# Designing a minibinder for an actinomycete amidohydrolase

The target is an amidohydrolase family protein from Actinomycetes.

Target sequence: MGAYDPRDPLLDAVWGTLSDAGVPVVIHCGHGPLRGAHTGVDVFAGVLERHPRLVAVLAHAAMPEYEQALRLVDRYPRVYLDTTMVGVPFTERLTPLPADWPQRLVAVADRVVLGTDFPNIPYPYAAQLRAIAGWAEADDRLGEPFLRAVLHDTPAKLLGC

Starting binder: SKLISKLNYLKKEIKKLKNKKEKRKFIAKLILILTEIASKNGSEKERKEVVKIIISIINILLQ

Co-folded model of the target and the binder:
Amino acid sequence: MGAYDPRDPLLDAVWGTLSDAGVPVVIHCGHGPLRGAHTGVDVFAGVLERHPRLVAVLAHAAMPEYEQALRLVDRYPRVYLDTTMVGVPFTERLTPLPADWPQRLVAVADRVVLGTDFPNIPYPYAAQLRAIAGWAEADDRLGEPFLRAVLHDTPAKLLGC
Amino acid sequence: SKLISKLNYLKKEIKKLKNKKEKRKFIAKLILILTEIASKNGSEKERKEVVKIIISIINILLQ
Repeated sequence: MGAYDPRDPLLDAVWGTLSDAGVPVVIHCGHGPLRGAHTGVDVFAGVLERHPRLVAVLAHAAMPEYEQALRLVDRYPRVYLDTTMVGVPFTERLTPLPADWPQRLVAVADRVVLGTDFPNIPYPYAAQLRAIAGWAEADDRLGEPFLRAVLHDTPAKLLGC
Repeated sequence: SKLISKLNYLKKEIKKLKNKKEKRKFIAKLILILTEIASKNGSEKERKEVVKIIISIINILLQ
């Protein structure tokens, strides 16, 4: 997983088909849990340069490359952040969020989601919910509307595409 | 060629799916897996054939 170079021109037909159809794809990029030759956010950014309308969900906010992931979401209107494992105590020990993370989310608040793959997480679901609620509490511009969006409205919209 | 045979079999099975919601879930998961597989296979000719089959599968699933 992540052994291929997604920028390979042979794959442009696949990306183009997905883009035209508006089909969301989950992309594991960044360097967690395992580094690979082609796992960096900059590599996937190369795909988005050629396919700027691709609907892409950056798994785990592309940890630890949080800053670069935020820039992609801001630049490309159909790119989303998945928050599974993001900001919980388990993860913060190894790949801590930047201190201004809640403030950074304001600009992209409607493109943040919580993924639904919880059976294999090494912490209680409540810890994930507390992390997300903590961001909403840390900046008034997020608040309860952000919680509703991340936990329900935004994932529902993606699945409906 | 073994991968191509598996993809053609999968394509045949996918044509039998009727449930739109099941197709949408399957598309998201399947496309990512198939793209990864296509990048790892064989000669340029084989890789092109795999990509063509993947696109065909995507189009069937979108119907």

Nothing here is measured in an experiment; every structure and binding effect is a computational prediction.

## Lys40Phe and Ile55Gln

Q: The starting binder is our first template, the design to beat. Its Lys40, in helix 2, grazes target Ala3, and Ile55, in helix 3, rests on target Ala13 and Val14. Could Lys40Phe with Ile55Gln give a tighter hold?

A: No, the predicted hold is looser, and the binder cannot be placed reliably. Polar glutamine may suit that nonpolar patch poorly, though either swap could be responsible.

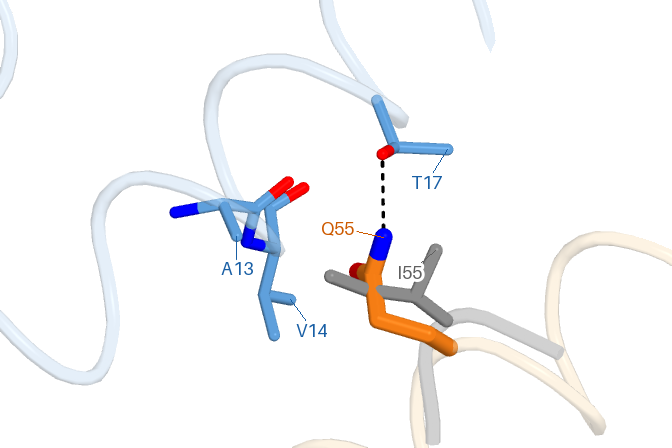
Ile55Gln near Ala13, Val14 and Thr17, with the old side chain gray, the new one orange and target residues blue. Only one of the repeated predictions is pictured each time, with dashes for its possible hydrogen bonds; the text goes by what most predictions agree on, which may be fewer bonds.

## Thr35Met and Glu36Met

Q: In helix 2, Thr35 touches target Tyr4, Leu11 and Trp15, and Glu36 touches Tyr4. What is your verdict on Thr35Met with Glu36Met?

A: Favourable; predicted binding goes up, and this becomes the template. Met35 meets target Leu11, Val14 and Trp15, while Met36 meets Met1 and Tyr4. Flexible, nonpolar chains probably suit this greasy surface better than polar ones.

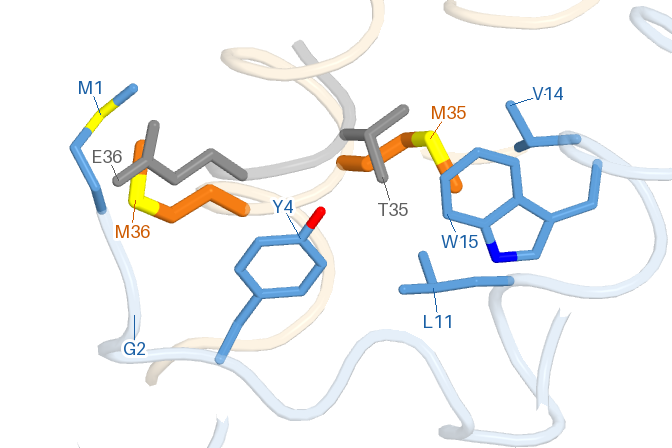
Thr35Met and Glu36Met beside target Met1, Tyr4, Leu11, Val14 and Trp15.

## Ile31Leu and Ile55Leu

Q: Binder Ile31 contacts target Leu18, and Ile55 contacts target Ala13. What impact do Ile31Leu and Ile55Leu have on binding strength?

A: Predicted strength decreases, so the template stays. The leucines keep those partners and add target Val25 and Val14, respectively, but binder Leu32, Met35 and Ile54 each lose a contact. Moving a side chain's branch point may disturb its neighbours.

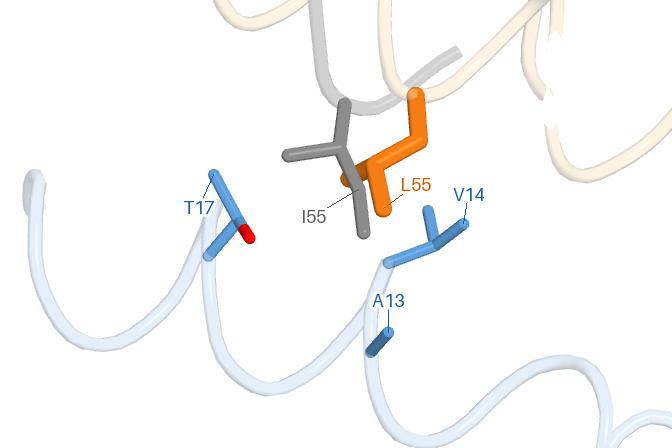
Ile55Leu beside target Ala13, Val14 and Thr17.

## Ala38Met and Ser39Ala

Q: In helix 2, Ala38 only brushes target Leu10 and Leu11, and Ser39 lies against target Tyr4. Do you think Ala38Met with Ser39Ala pushes affinity up or down?

A: Up, by prediction, giving a new template. Met38 reaches target Tyr4, Asp8, Leu10 and Leu11, plausibly filling empty space, and Ala39 meets target Ala3. The binder shifts: Lys20, Lys21 and Arg24 gain target Gly160, Leu159 and Pro24, respectively, while its Leu32 and Met35 lose contacts.

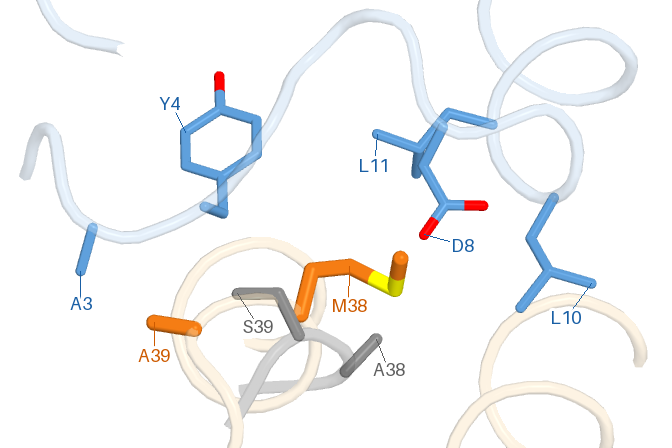
Ala38Met and Ser39Ala near target Ala3, Tyr4, Asp8, Leu10 and Leu11, with the old binder laid onto the new pose.

## Ala28Arg and Ile58Arg

Q: Binder Ala28 has no stable partner, and Ile58, in helix 3, touches target Thr17. How does a variant with Ala28Arg and Ile58Arg compare with the template?

A: It is predicted to underperform badly, with no dependable docking. Two long, charged chains are probably hard to accommodate against a largely nonpolar face.

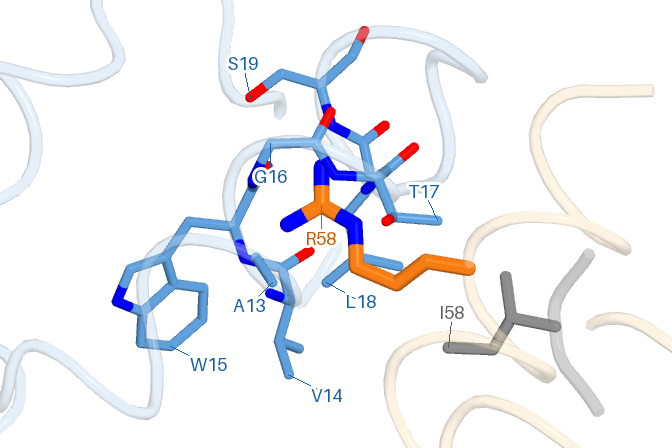
Ile58Arg near target Val14, Thr17 and Leu18, with the variant laid onto the earlier design's pose.

## Ile55Leu and Ile58Leu

Q: Binder Ile55 sits on target Ala13 and Val14, and Ile58 on target Thr17. Is the Ile55Leu, Ile58Leu variant tighter or looser than the template?

A: Tighter in the model, and both swaps carry forward. Leu55 keeps its partners, while Leu58 adds target Leu18. Leucine's shape and preference for helices may both help. Ile55Leu also appeared in a losing variant, so context seems to matter.

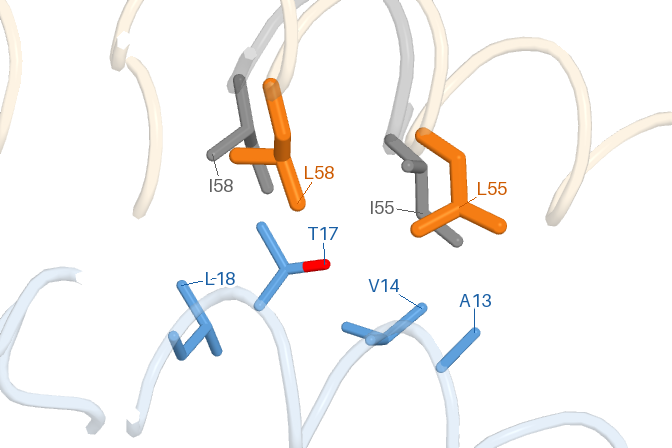
Ile55Leu and Ile58Leu against target Ala13, Val14, Thr17 and Leu18.

## Arg24Glu and Leu34Glu

Q: Binder Arg24 hydrogen-bonds to the backbone of target Gly22 and Leu158 and touches Pro24 and Leu159. Binder Leu34 covers target Leu11 and Val14. Could Arg24Glu with Leu34Glu tighten the hold?

A: No, the predicted hold is far looser, and the placement is uncertain. Glutamate cannot donate hydrogen bonds to backbone carbonyls, and at position 34 it would likely bury a charge.

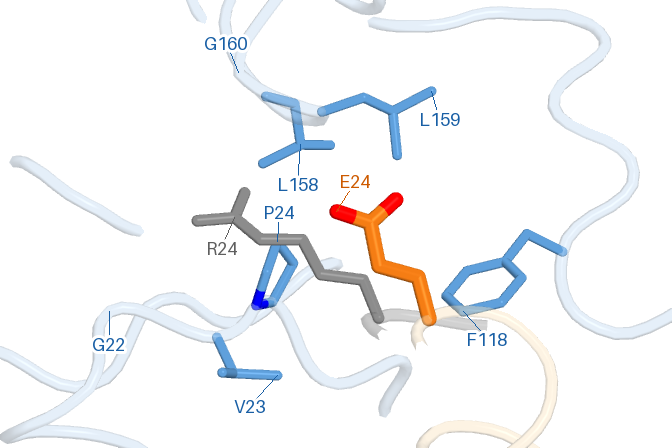
Arg24Glu near target Gly22, Pro24, Leu158 and Leu159.

## Glu44Met and Ile54Thr

Q: Neither Glu44 nor Ile54, in binder helix 3, steadily touches the target. How would you judge Glu44Met with Ile54Thr?

A: Neutral; predicted binding is about flat, and the template stands. Met44 reaches target Leu10, Thr54 stays uninvolved, and binder Arg47 forms a salt bridge with target Asp8. Contacts lost by binder Met38 and Leu62 may offset the gains.

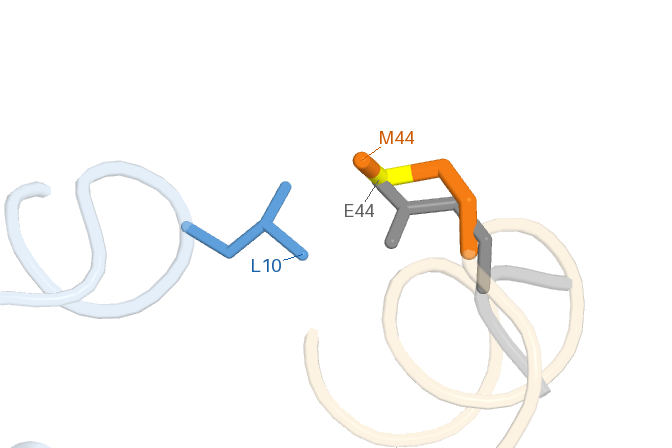
Glu44Met beside target Leu10.

## Lys15Pro and Ile31Leu

Q: Lys15, in binder helix 1, has no regular target contact, while Ile31 meets target Leu18 and Val25. What do Lys15Pro and Ile31Leu do to binding strength?

A: Predicted strength is essentially unaffected, and neither is kept. Leu31 retains the same partners, and Pro15 has none. Proline can disrupt a helix, but no cost is apparent here.

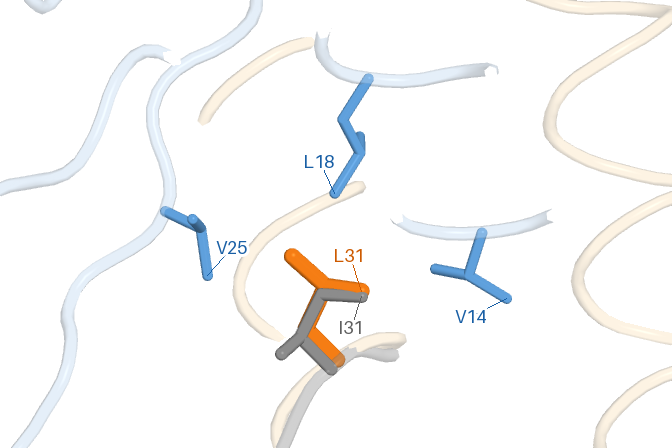
Ile31Leu near target Val14, Leu18 and Val25.

## Lys21Arg and Ile31Leu

Q: Binder Lys21 touches target Leu159, and Ile31 still meets target Leu18 and Val25. Would you expect Lys21Arg with Ile31Leu to move affinity up or down?

A: Neither direction, the prediction suggests, so the template remains. Arg21 touches target Cys161 instead, and Leu31 keeps its partners. Both swaps conserve the chemistry, which may explain the tie.

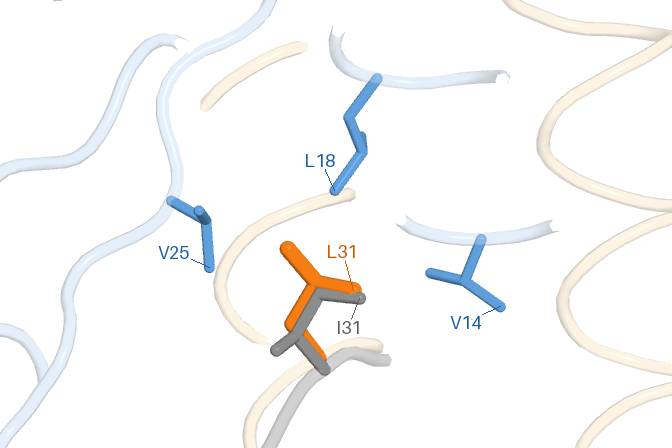
Ile31Leu with target Val14, Leu18 and Val25.

## Arg24Lys and Leu62Ile

Q: Binder Arg24 bonds to the backbone of target Gly22 and Leu158, and Leu62, ending helix 3, contacts target Ala21 and Val23. How do Arg24Lys and Leu62Ile fare against the template?

A: The variant is predicted to fall far short. Lys24 bonds only to the backbone of target Leu159, Ile62 loses target Val23, and binder Lys20 loses target Gly160. Positive charge alone may not replace arginine's broad hydrogen-bonding group, though Ile62 could share the blame.

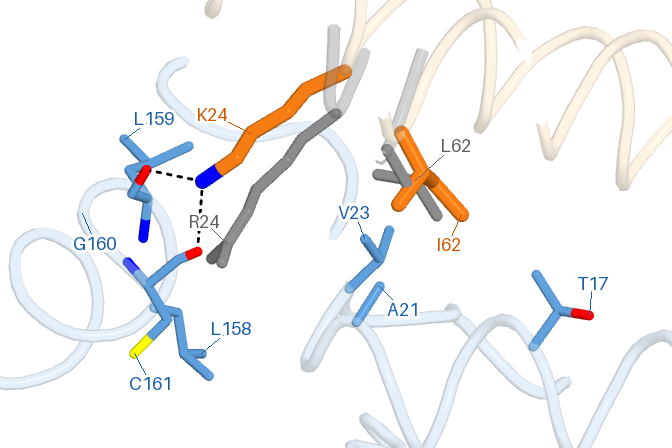
Arg24Lys and Leu62Ile near target Ala21, Val23, Leu158 and Leu159.

## Ile14Ala and Met35Ile

Q: Ile14, in binder helix 1, has no lasting target contact, and Met35 now leans on target Tyr4. Does Ile14Ala with Met35Ile bind more tightly or more loosely?

A: Neither; predicted affinity roughly matches the template, which stays. Ala14 contacts nothing on the target and Ile35 keeps Tyr4, although binder Leu58 and Leu62 each lose a partner. Position 35 seems to tolerate another nonpolar shape.

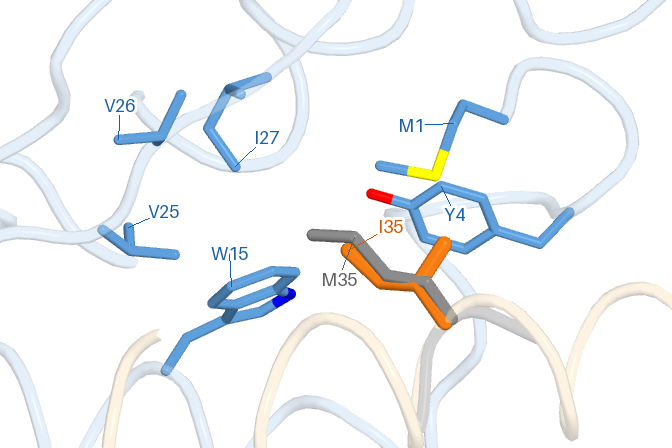
Met35Ile near target Met1, Tyr4 and Trp15.

## Leu34Lys and Ala39Ile

Q: Binder Leu34 covers target Leu11 and Val14, and Ala39 nestles against target Ala3 and Tyr4. Could Leu34Lys with Ala39Ile strengthen the grip?

A: No, the modelled grip is much weaker, and no trustworthy arrangement emerges. Lysine would bring charge to a nonpolar patch, and isoleucine may crowd alanine's place.

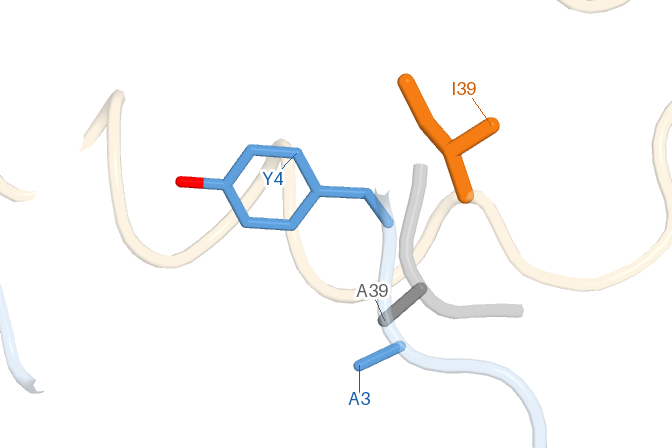
Ala39Ile beside target Ala3 and Tyr4.

## Leu34Val and Ala39Val

Q: Take the same binder positions, Leu34 on target Leu11 and Val14, and Ala39 on target Ala3 and Tyr4. What verdict does Leu34Val with Ala39Val earn?

A: Unfavourable; predicted binding drops sharply. Val34 keeps only Leu11, Val39 just skims target Met1 and Ala3, and binder Lys20 and Arg24 lose contacts. Valine may be too short at 34 and too bulky at 39.

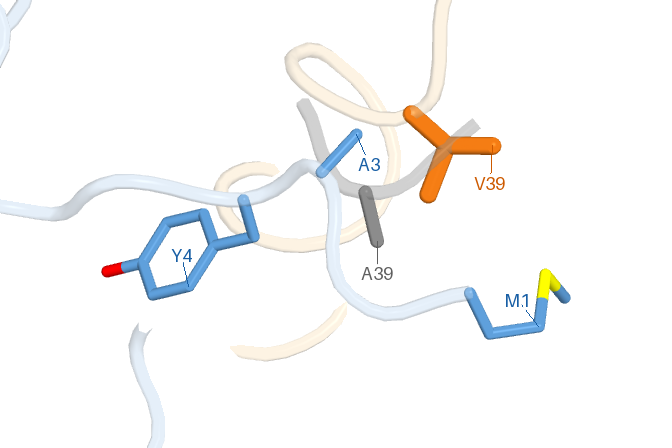
Ala39Val near target Met1, Ala3 and Tyr4.

## Ala39Ile and Leu58Phe

Q: Binder Ala39 adjoins target Ala3 and Tyr4, and Leu58 spans target Thr17 and Leu18. How do Ala39Ile and Leu58Phe affect binding strength?

A: Predicted strength decreases. Ile39 keeps only Tyr4, Phe58 retains both partners, and binder Leu62 loses target Val23. Each variant enlarging Ala39 has lost, suggesting limited room, though each carries a second swap.

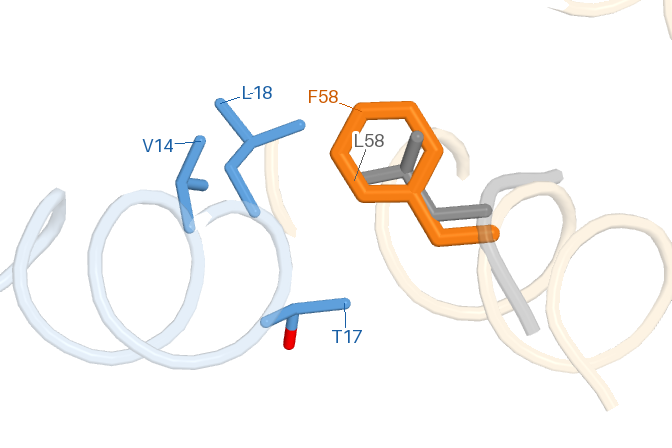
Leu58Phe against target Val14, Thr17 and Leu18.

## Lys20Tyr and Arg24Gln

Q: Binder Lys20 touches target Gly160, while Arg24 bonds to the backbone of target Gly22 and Leu158. Which way do you think Lys20Tyr with Arg24Gln sends affinity?

A: Far down, in the prediction. Both new residues touch target Leu159, but the backbone hydrogen bonds vanish. Like glutamate and lysine, glutamine seems unable to reproduce arginine's reach and bonding pattern.

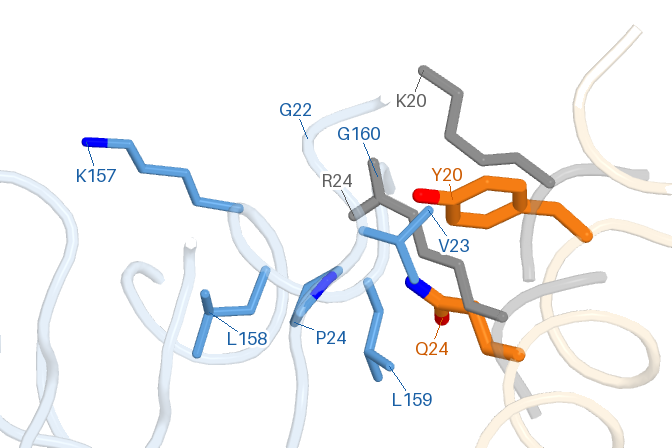
Lys20Tyr and Arg24Gln near target Gly22, Leu158, Leu159 and Gly160.

## Leu55Ile and Leu62Phe

Q: Binder Leu55 rests on target Ala13 and Val14, and Leu62 on target Ala21 and Val23. How does Leu55Ile with Leu62Phe measure up?

A: It probably underperforms the template. Both positions keep their partners and Phe62 adds target Thr17, but binder Arg24 loses target Pro24 and its bond to Leu158, and Lys20 loses Gly160. The larger ring may nudge helix 2 from those loops.

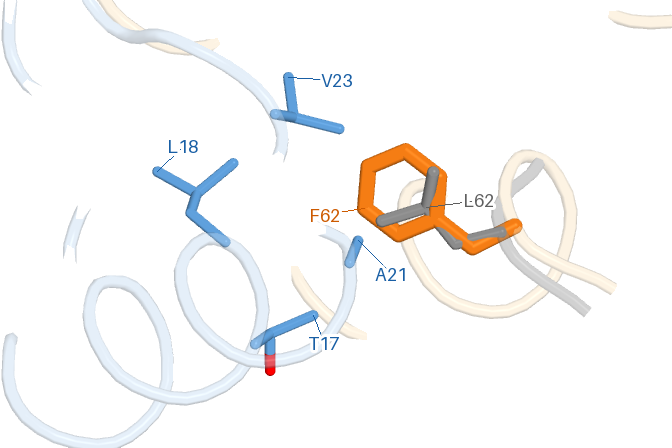
Leu62Phe near target Thr17, Leu18, Ala21 and Val23.

## Lys21Arg and Lys25Ala

Q: In helix 2, Lys21 touches target Leu159, and Lys25 has no consistent partner. Is the Lys21Arg, Lys25Ala variant tighter or looser?

A: Tighter, as computed, and it becomes the template. Arg21 only grazes the target's tail and Ala25 makes no steady contact, so direct contacts explain little. Binder Arg24 gains a backbone hydrogen bond to target Lys157 and trades Leu159 for Gly160, perhaps settling into a better position.

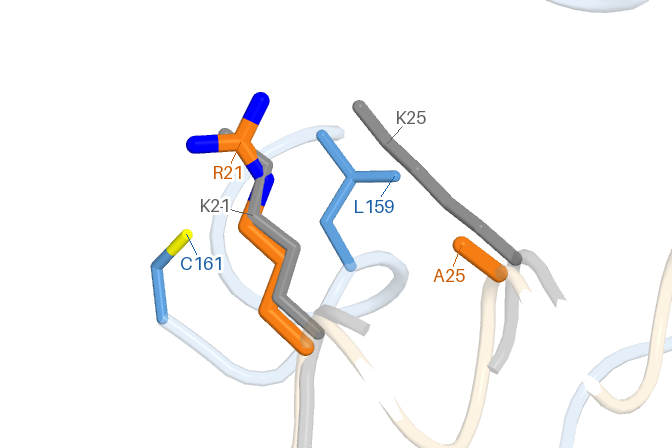
Lys21Arg and Lys25Ala near target Leu159 and Cys161.

## What this target wants

The best design carries Lys21Arg, Lys25Ala, Thr35Met, Glu36Met, Ala38Met, Ser39Ala, Ile55Leu and Ile58Leu. It is predicted to bind far better than the start, with a confidently modelled interface.

Final binder: SKLISKLNYLKKEIKKLKNKREKRAFIAKLILILMMIMAKNGSEKERKEVVKIILSILNILLQ

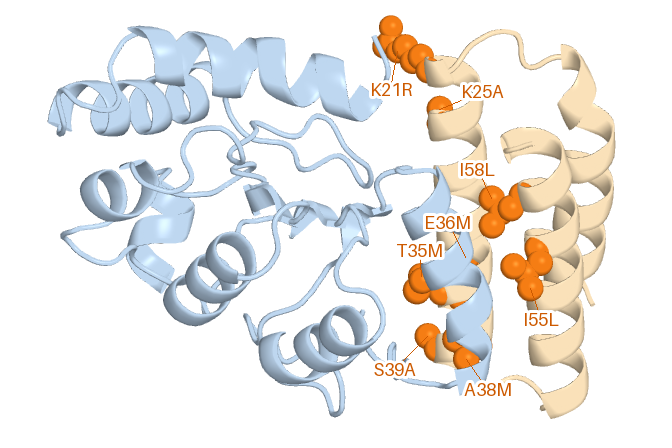
The final complex, with the target pale blue, the binder pale orange and side chains that differ from the start as orange spheres.

The predictions favor a nonpolar face on binder helices 2 and 3. Leu34 covers target Leu11 and Val14, methionine or isoleucine at 35 meets Tyr4, and Met38 reaches Tyr4, Asp8, Leu10 and Leu11, with a small alanine beside it at 39. Binder Leu55, Leu58 and Leu62 follow the target from Ala13 to Val23, supported by binder Ile27 on Val23 and binder Lys48 and Val51 on Leu10.

The favored polar anchor is binder Arg24, bonding to the backbone of target Gly22, Lys157 and Leu158. Because the swaps come in pairs, individual blame is uncertain, but the predictions argue against replacing that arginine, putting charge at 34 or 58 or glutamine at 55, shortening Leu34, enlarging Ala39, or placing phenylalanine at 58 or 62.